Designing an antibody Fv against the ribonuclease P protein component

The target is the ribonuclease P protein component (its residues carry no prefix): MLPIQHRMRTSSQFSTAFRSGTRSGRRNLVVYTAQKPGNTTRIGFIVSKAVGNAVTRNRVKRRLRELAAATVSTYPQGLYIAVRALPASAGTNWEELRADYRGALESSLKKLDRQDQRCNVENREGGDYEPSSM

The starting Fv (heavy chain H: and light chain L:, each numbered sequentially): VH: QVQLVQSGAEVKKPGSSVKVSCKASGGFSRGDTIHWVRQAPGQGLEWMGGIFIADEEADYNQRFKGRVTITADESTSTAYMELSSLRSEDTAVYYCARFWIYILKPKLDSYWGQGTLVTVSS VL: DIVMTQTPLSLSVTPGQPASISCRSSQSVPYYGGLDSLHWYLQKPGQSPQLLIYFASKRYSGVPDRFSGSGSGTDFTLKISRVEAEDVGVYYCMQYDPYPLTFGQGTKLEIK

The predicted pose of the binder on its target:
Amino acid sequence: MLPIQHRMRTSSQFSTAFRSGTRSGRRNLVVYTAQKPGNTTRIGFIVSKAVGNAVTRNRVKRRLRELAAATVSTYPQGLYIAVRALPASAGTNWEELRADYRGALESSLKKLDRQDQRCNVENREGGDYEPSSM
Amino acid sequence: QVQLVQSGAEVKKPGSSVKVSCKASGGFSRGDTIHWVRQAPGQGLEWMGGIFIADEEADYNQRFKGRVTITADESTSTAYMELSSLRSEDTAVYYCARFWIYILKPKLDSYWGQGTLVTVSS
Amino acid sequence: DIVMTQTPLSLSVTPGQPASISCRSSQSVPYYGGLDSLHWYLQKPGQSPQLLIYFASKRYSGVPDRFSGSGSGTDFTLKISRVEAEDVGVYYCMQYDPYPLTFGQGTKLEIK
Repeated sequence: MLPIQHRMRTSSQFSTAFRSGTRSGRRNLVVYTAQKPGNTTRIGFIVSKAVGNAVTRNRVKRRLRELAAATVSTYPQGLYIAVRALPASAGTNWEELRADYRGALESSLKKLDRQDQRCNVENREGGDYEPSSM
Repeated sequence: QVQLVQSGAEVKKPGSSVKVSCKASGGFSRGDTIHWVRQAPGQGLEWMGGIFIADEEADYNQRFKGRVTITADESTSTAYMELSSLRSEDTAVYYCARFWIYILKPKLDSYWGQGTLVTVSS
Repeated sequence: DIVMTQTPLSLSVTPGQPASISCRSSQSVPYYGGLDSLHWYLQKPGQSPQLLIYFASKRYSGVPDRFSGSGSGTDFTLKISRVEAEDVGVYYCMQYDPYPLTFGQGTKLEIK
């Protein structure tokens, strides 16, 4: 179960994931992942009426919360993650939903690690260490 | 190349405010966080707070609550730290720093500005 | 707040000899994959701090291999196998995440 301290609660938290995060889509869902340094990891879910009626939406959300519990065990700090359920998620089995969630999350994290590359000099190099003379 | 270039030294009177700037010469990434760390003469490093560029939300060290304001202007790639109600104890070098964590490598990158001396004296 | 305690606060070392600096945190500083969010900086005289070691044991790019870090949980160590004149300065441990970021008091290294 996803603990309450690890849930997104505000539109601002969702906005951070959308505006600064990387996205990765699969048939059943889209994952947005942003760094939020110094803060506990929060995961939020977007399950619209396009997914189905209230019973269906609640079932999909419950399955995603189960998957997200494992995510916060692995990444307890520093991430804002938004998961949008797509209509296909209403009828998918557990193994497909889990594979799509894990694959989309992994892909979004890989993209996030590349997000810092802004230097057009092809990375003059990363080190800041400077020997100094006396 | 990422460089953080800070504004020049300042001399201030007690009770006034100071605003130090920090320009990222290669620009900001939206995933950047800019931190402010100060160092009083002969003393250690003290974190004041940091701002997440993407949402422009700042977090502060409680020791400075109410006196420090951290902002950023993404269009000029410049972050600011303003400290109000200055006291002689606020005499310090003020650094800005960029920290970035690569989640899967994993790696921490760390870049610091040159520091800005703020002197508070009557 | 996580309190970081460094020992010793001052070292005087003959060139070519080893040096060892301890950092103890008031509570564990876990990170992803069993790593610890404990990092080491060197501030050379008149300079900004520069990163030496991240996640307790990983050498930052360009840092000489005479620098090494170890430890886990709450006890961490920075070692310099053979101190050189350019190693003079103040060494800080830092925990990153959660906020507030906290530093050790610093360890001043001098050449004898």

Every structure and outcome here comes from computational prediction, and no binding has been measured.

1. What does H:L104H do to a leucine that rests against target L109 and K110 and hydrogen-bonds to D113 through its backbone? The modelled interaction is about the same, so the starting design remains the baseline. Histidine keeps those contacts and adds a hydrogen bond to E106, but the pose shifts and CDR-H2 loses contacts with T16, S20 and K36. The gains and losses may cancel.

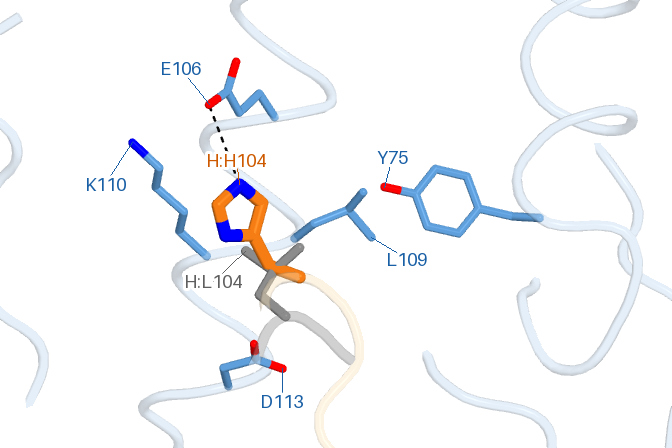
H:L104H beside target E106, L109, K110 and D113, with the old side chain gray, the new one orange and target residues blue. In every panel, a dashed line is a polar contact in that particular model; the discussion ignores those that don't recur across predictions.

2. What happens with L:G33K, at a CDR-L1 glycine that has no lasting contact with the target? The calculation favors this mutant, and it becomes the baseline. The lysine lies against T74 and Y75, and its backbone hydrogen-bonds to that of T74. With no salt bridge in sight, the benefit probably comes from packing and backbone placement more than charge.

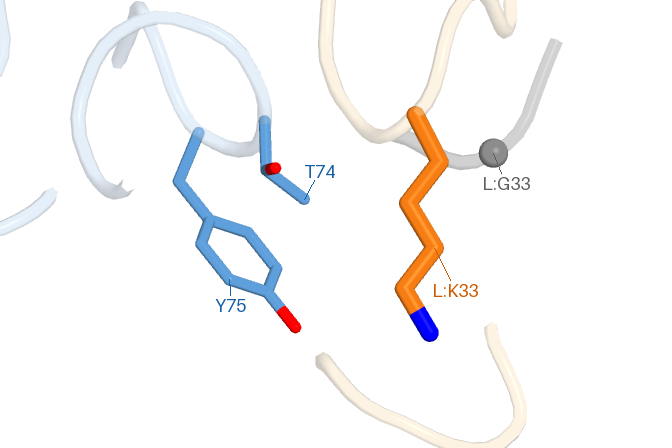
L:G33K with target T74 and Y75.

3. How do H:F28D and L:Y99F fare, where the CDR-H1 phenylalanine grazes R118 and the CDR-L3 tyrosine covers P37 and G38? The modelled interaction gets much weaker, and both swaps are dropped. The aspartate finds no steady partner, and L:F99 keeps only G38. The pose shifts, with H:F52 leaving Q35 and P37. Loosened packing around P37 may be the cause, though either swap could trigger it.

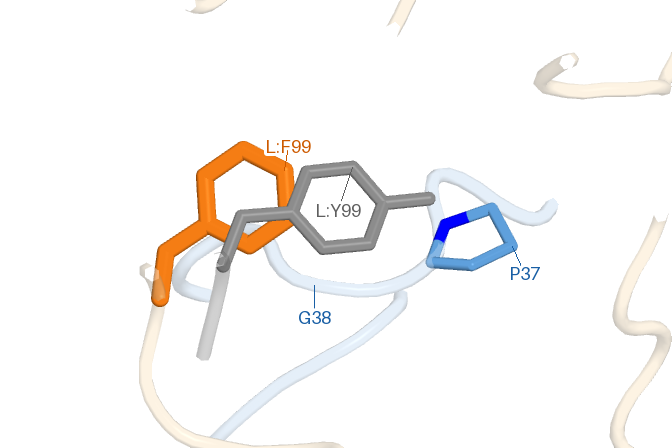
L:Y99F with target P37 and G38.

4. What follows from pairing H:R30S with H:I103Q? The arginine hydrogen-bonds to the R19 backbone, while the CDR-H3 isoleucine sits among Q35, Y75 and L109, its backbone bonded to D113. The pair is strongly disfavored by the calculation, and the baseline stands. No reliable pose emerges, so new contacts cannot be read. A polar amide may suit the isoleucine's largely hydrophobic surroundings poorly, but losing the arginine could also matter.

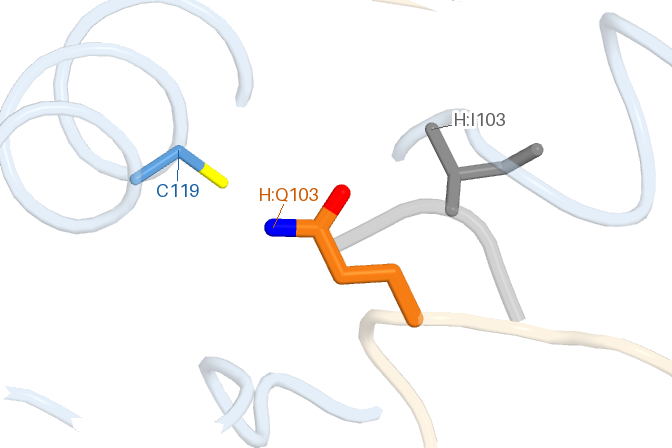
H:I103Q with target C119, the old binder overlaid on the new pose.

5. Does removing hydroxyls through H:Y102F and L:Y31F matter, when these tyrosines lean on D113 and Q77, respectively? The modelled interaction gets much stronger, and both swaps enter the baseline. Each ring keeps its partner. Elsewhere H:I103 gains L112, H:R30 moves its hydrogen bond from the R19 backbone to that of S20, and L:K33 stops packing against T74. Phenylalanine may be cheaper to bury, but the contacts do not explain so large a gain or show which swap supplies it.

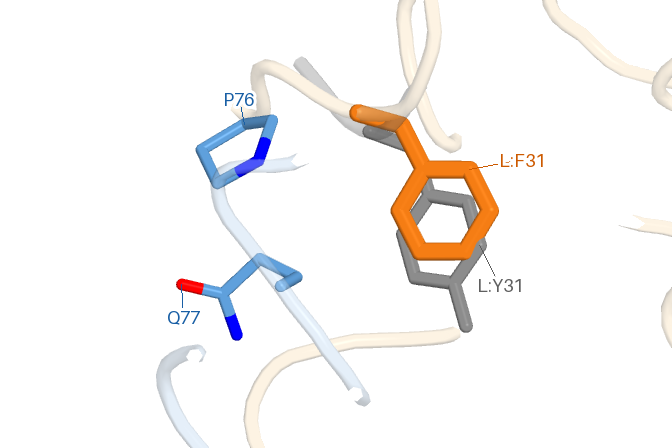
L:Y31F with target P76 and Q77.

6. What comes of H:G31Q with H:W100R, replacing a CDR-H1 glycine that skims Q35 and a CDR-H3 tryptophan lying against Q115? This mutant is favored by the calculation and becomes the baseline. Glutamine packs against Q115 and hydrogen-bonds to it, arginine bonds to the backbones of L112, D113 and Q115, and H:I103 gains L79. A target helix ends here, and its exposed carbonyl oxygens plausibly suit arginine's hydrogen-bond donors and positive charge.

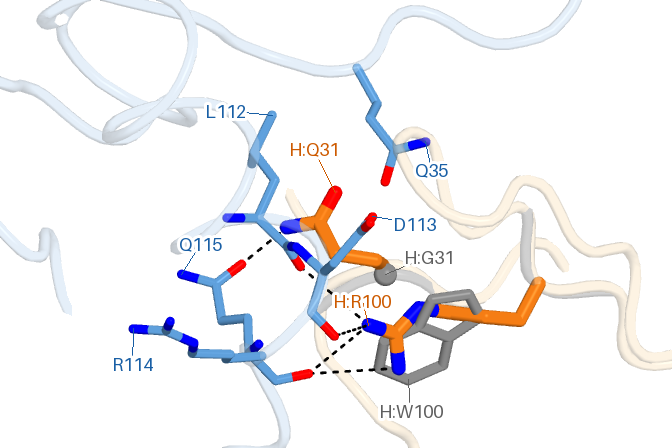
H:W100R and H:G31Q with target Q35 and L112 through Q115.

7. What does H:R100S do at the arginine bonded to the backbones of L112, D113 and Q115? The modelled interaction weakens, so arginine stays. Serine makes no persistent contact, while H:I103 loses its packing with L79 and L:Y32 with Q77. This single swap supports a role for the arginine itself, as serine is probably too short to reach the helix end.

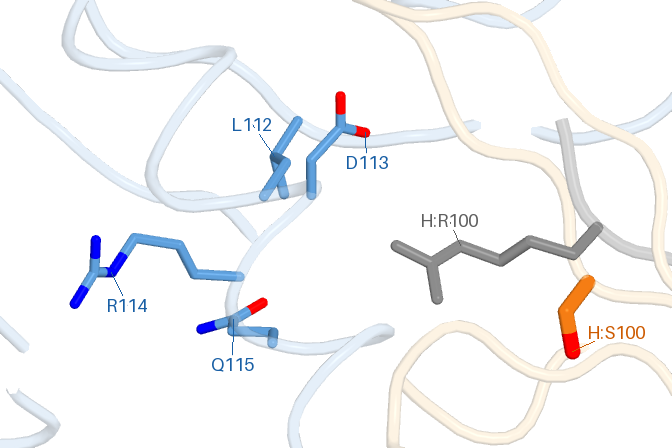
H:R100S with target L112 through Q115.

8. How does the interface respond to H:A54L and L:Y32M? The CDR-H2 alanine just brushes S20, while the CDR-L1 tyrosine lies against Y75 and Q77 and bonds to the Q77 backbone. The calculation disfavors the pair, leaving the baseline unchanged. Leucine now packs against S20, but methionine keeps only Y75, and CDR-H1 loses contacts with Q115. These losses may outweigh the added packing, though neither swap is tested alone.

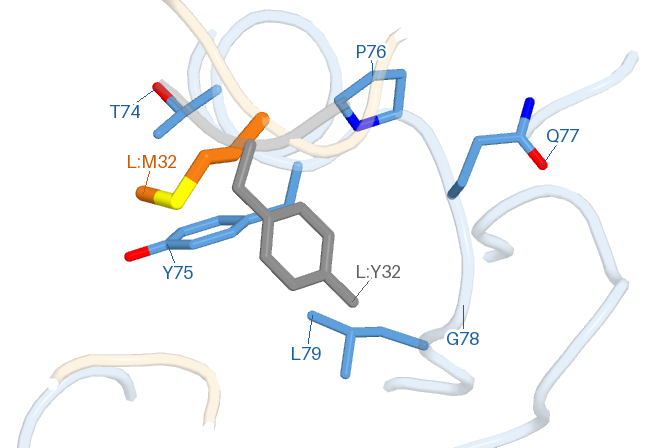
L:Y32M with target T74 through L79.

9. What about H:F28D together with H:I103K? The phenylalanine grazes Q117 and R118, and the isoleucine now nestles among Q35, Y75, L79, L109 and L112. The modelled interaction becomes far weaker, and neither swap is kept. Aspartate has no stable contact. Lysine reaches the Q77 backbone but gives up Q35 and L112, and H:I101 loses its backbone bond to Q35. Burying a charge among leucines is probably costly, although H:F28D, shared with mutant 3, may contribute.

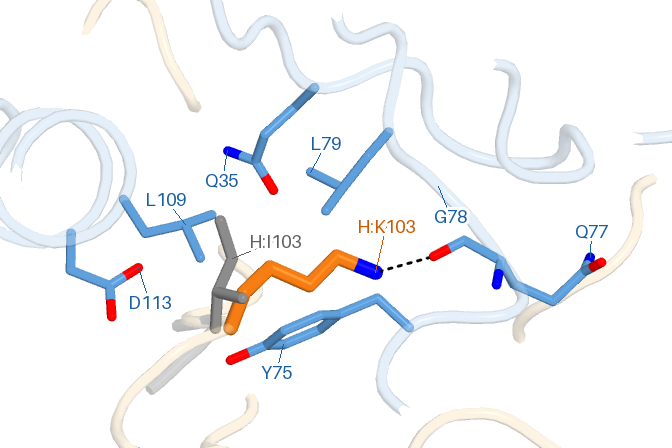
H:I103K with target Q35, Y75, Q77, L79, L109 and D113.

10. What is the effect of H:Q31N, which shortens the glutamine that touches and hydrogen-bonds to Q115? It is disfavored by the calculation, so glutamine remains. Asparagine instead meets Q35 and bonds to the L112 backbone, while H:R100 loses its bonds to L112, D113 and Q115. The shorter amide seems to compete with the arginine for the helix end.

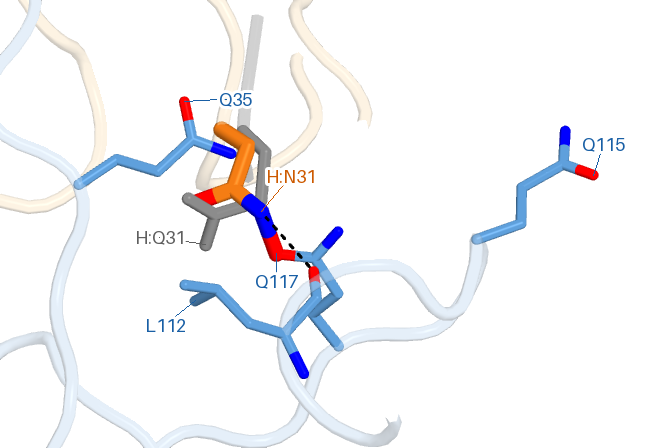
H:Q31N with target Q35, L112, Q115 and Q117.

11. Where do H:S29T and H:T33N lead, given that the serine bonds to the Q115 backbone and the threonine hardly reaches P37? The calculation shows no clear preference, and the baseline is retained. H:T29 trades the hydrogen bond for packing against D116, and H:N33 settles against P37. These CDR-H1 positions appear to tolerate modest polar swaps.

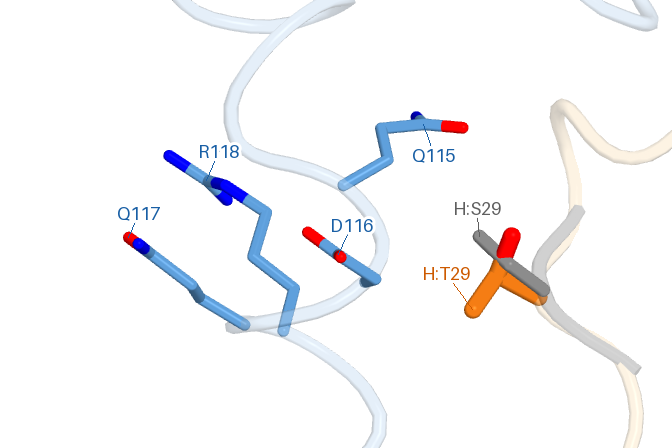
H:S29T with target Q115 through R118.

12. What results from H:F52S plus H:L104A, where the CDR-H2 ring covers Q35 and P37 and the CDR-H3 leucine meets L109 and K110? The calculation strongly disfavors this mutant, and it is set aside. Serine only skims P37, while alanine keeps K110 and the backbone bond to D113 but loses L109. Reduced nonpolar packing is the likely cause, with each site's share unknown.

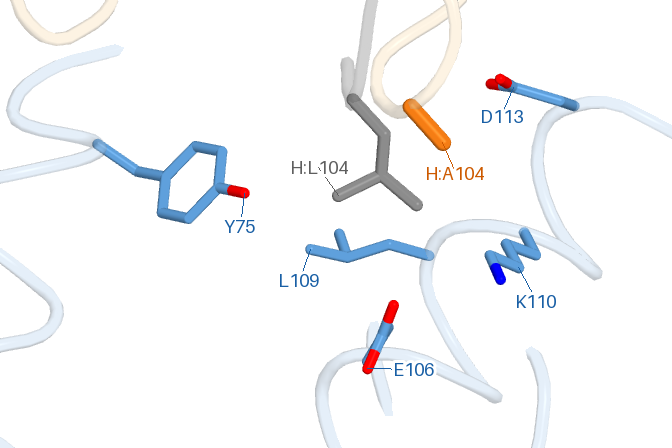
H:L104A with target Y75, E106, L109, K110 and D113.

13. How does H:Q31R combine with H:L104A, replacing the glutamine on Q115 and the leucine on L109 and K110? The modelled interaction gets much weaker, so the baseline holds. H:R31 forms a salt bridge with D116 and bonds to the L112 and D113 backbones, which H:R100 releases. Alanine again loses L109. The new arginine probably displaces the existing one, as asparagine seems to, but the missing leucine may matter as much.

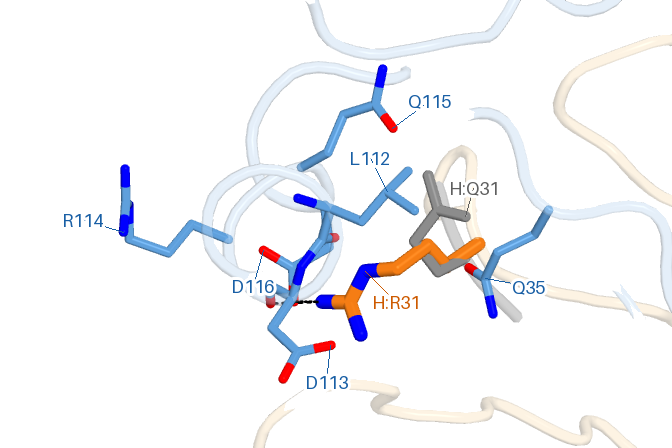
H:Q31R with target Q35 and L112 through D116.

14. What changes with H:E57D and L:Y32Q, where the CDR-H2 glutamate forms a salt bridge with K36 and the tyrosine contacts Y75 and Q77? The modelled interaction stays about level, and the swaps are not adopted. Aspartate preserves the salt bridge, suggesting that either acid serves. Glutamine keeps only Y75, as methionine does in mutant 8, so losing Q77 is unlikely to explain that earlier result by itself.

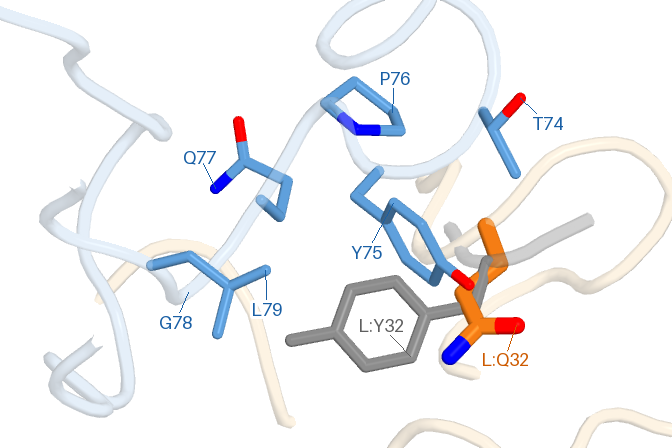
L:Y32Q with target T74 through L79.

The best design overall is mutant 6, which carries L:G33K, L:Y31F, H:Y102F, H:G31Q and H:W100R. The calculation strongly favors it over the start and predicts its interface with confidence.

Its sequence: VH: QVQLVQSGAEVKKPGSSVKVSCKASGGFSRQDTIHWVRQAPGQGLEWMGGIFIADEEADYNQRFKGRVTITADESTSTAYMELSSLRSEDTAVYYCARFRIFILKPKLDSYWGQGTLVTVSS VL: DIVMTQTPLSLSVTPGQPASISCRSSQSVPFYKGLDSLHWYLQKPGQSPQLLIYFASKRYSGVPDRFSGSGSGTDFTLKISRVEAEDVGVYYCMQYDPYPLTFGQGTKLEIK

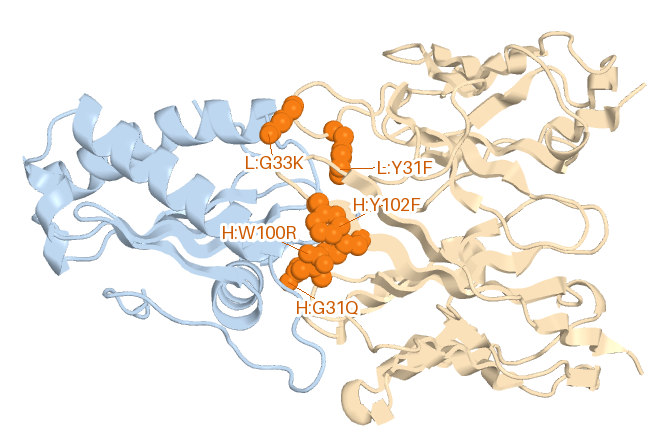
The whole final complex, with the target pale blue, the binder pale orange and side chains that differ from the start as orange spheres.

What does this target want from a binder? The predictions favor a CDR-H3 that combines nonpolar packing with backbone hydrogen bonds to Q35 and D113. H:I103 fills the patch around Y75, L79, L109 and L112, and position H:104 takes a side chain large enough to reach L109, whether leucine or histidine. At the helix end, they favor the long donor H:R100, with H:Q31 alongside on Q115.

Around this core, the favored design has an aromatic H:F52 over Q35 and P37, acids at H:55 and H:57 facing K36, L:D97 and L:Y99 on G38, and L:K33 against T74 and Y75. Phenylalanines at H:102 and L:31 are favored as a pair over tyrosines.

The predictions argue against shortening H:R100 to serine or giving H:31 a side chain that competes with it. On the less certain evidence of paired swaps, they also discourage polar or charged residues at H:103, small ones at H:52 and H:104, and aspartate at H:28.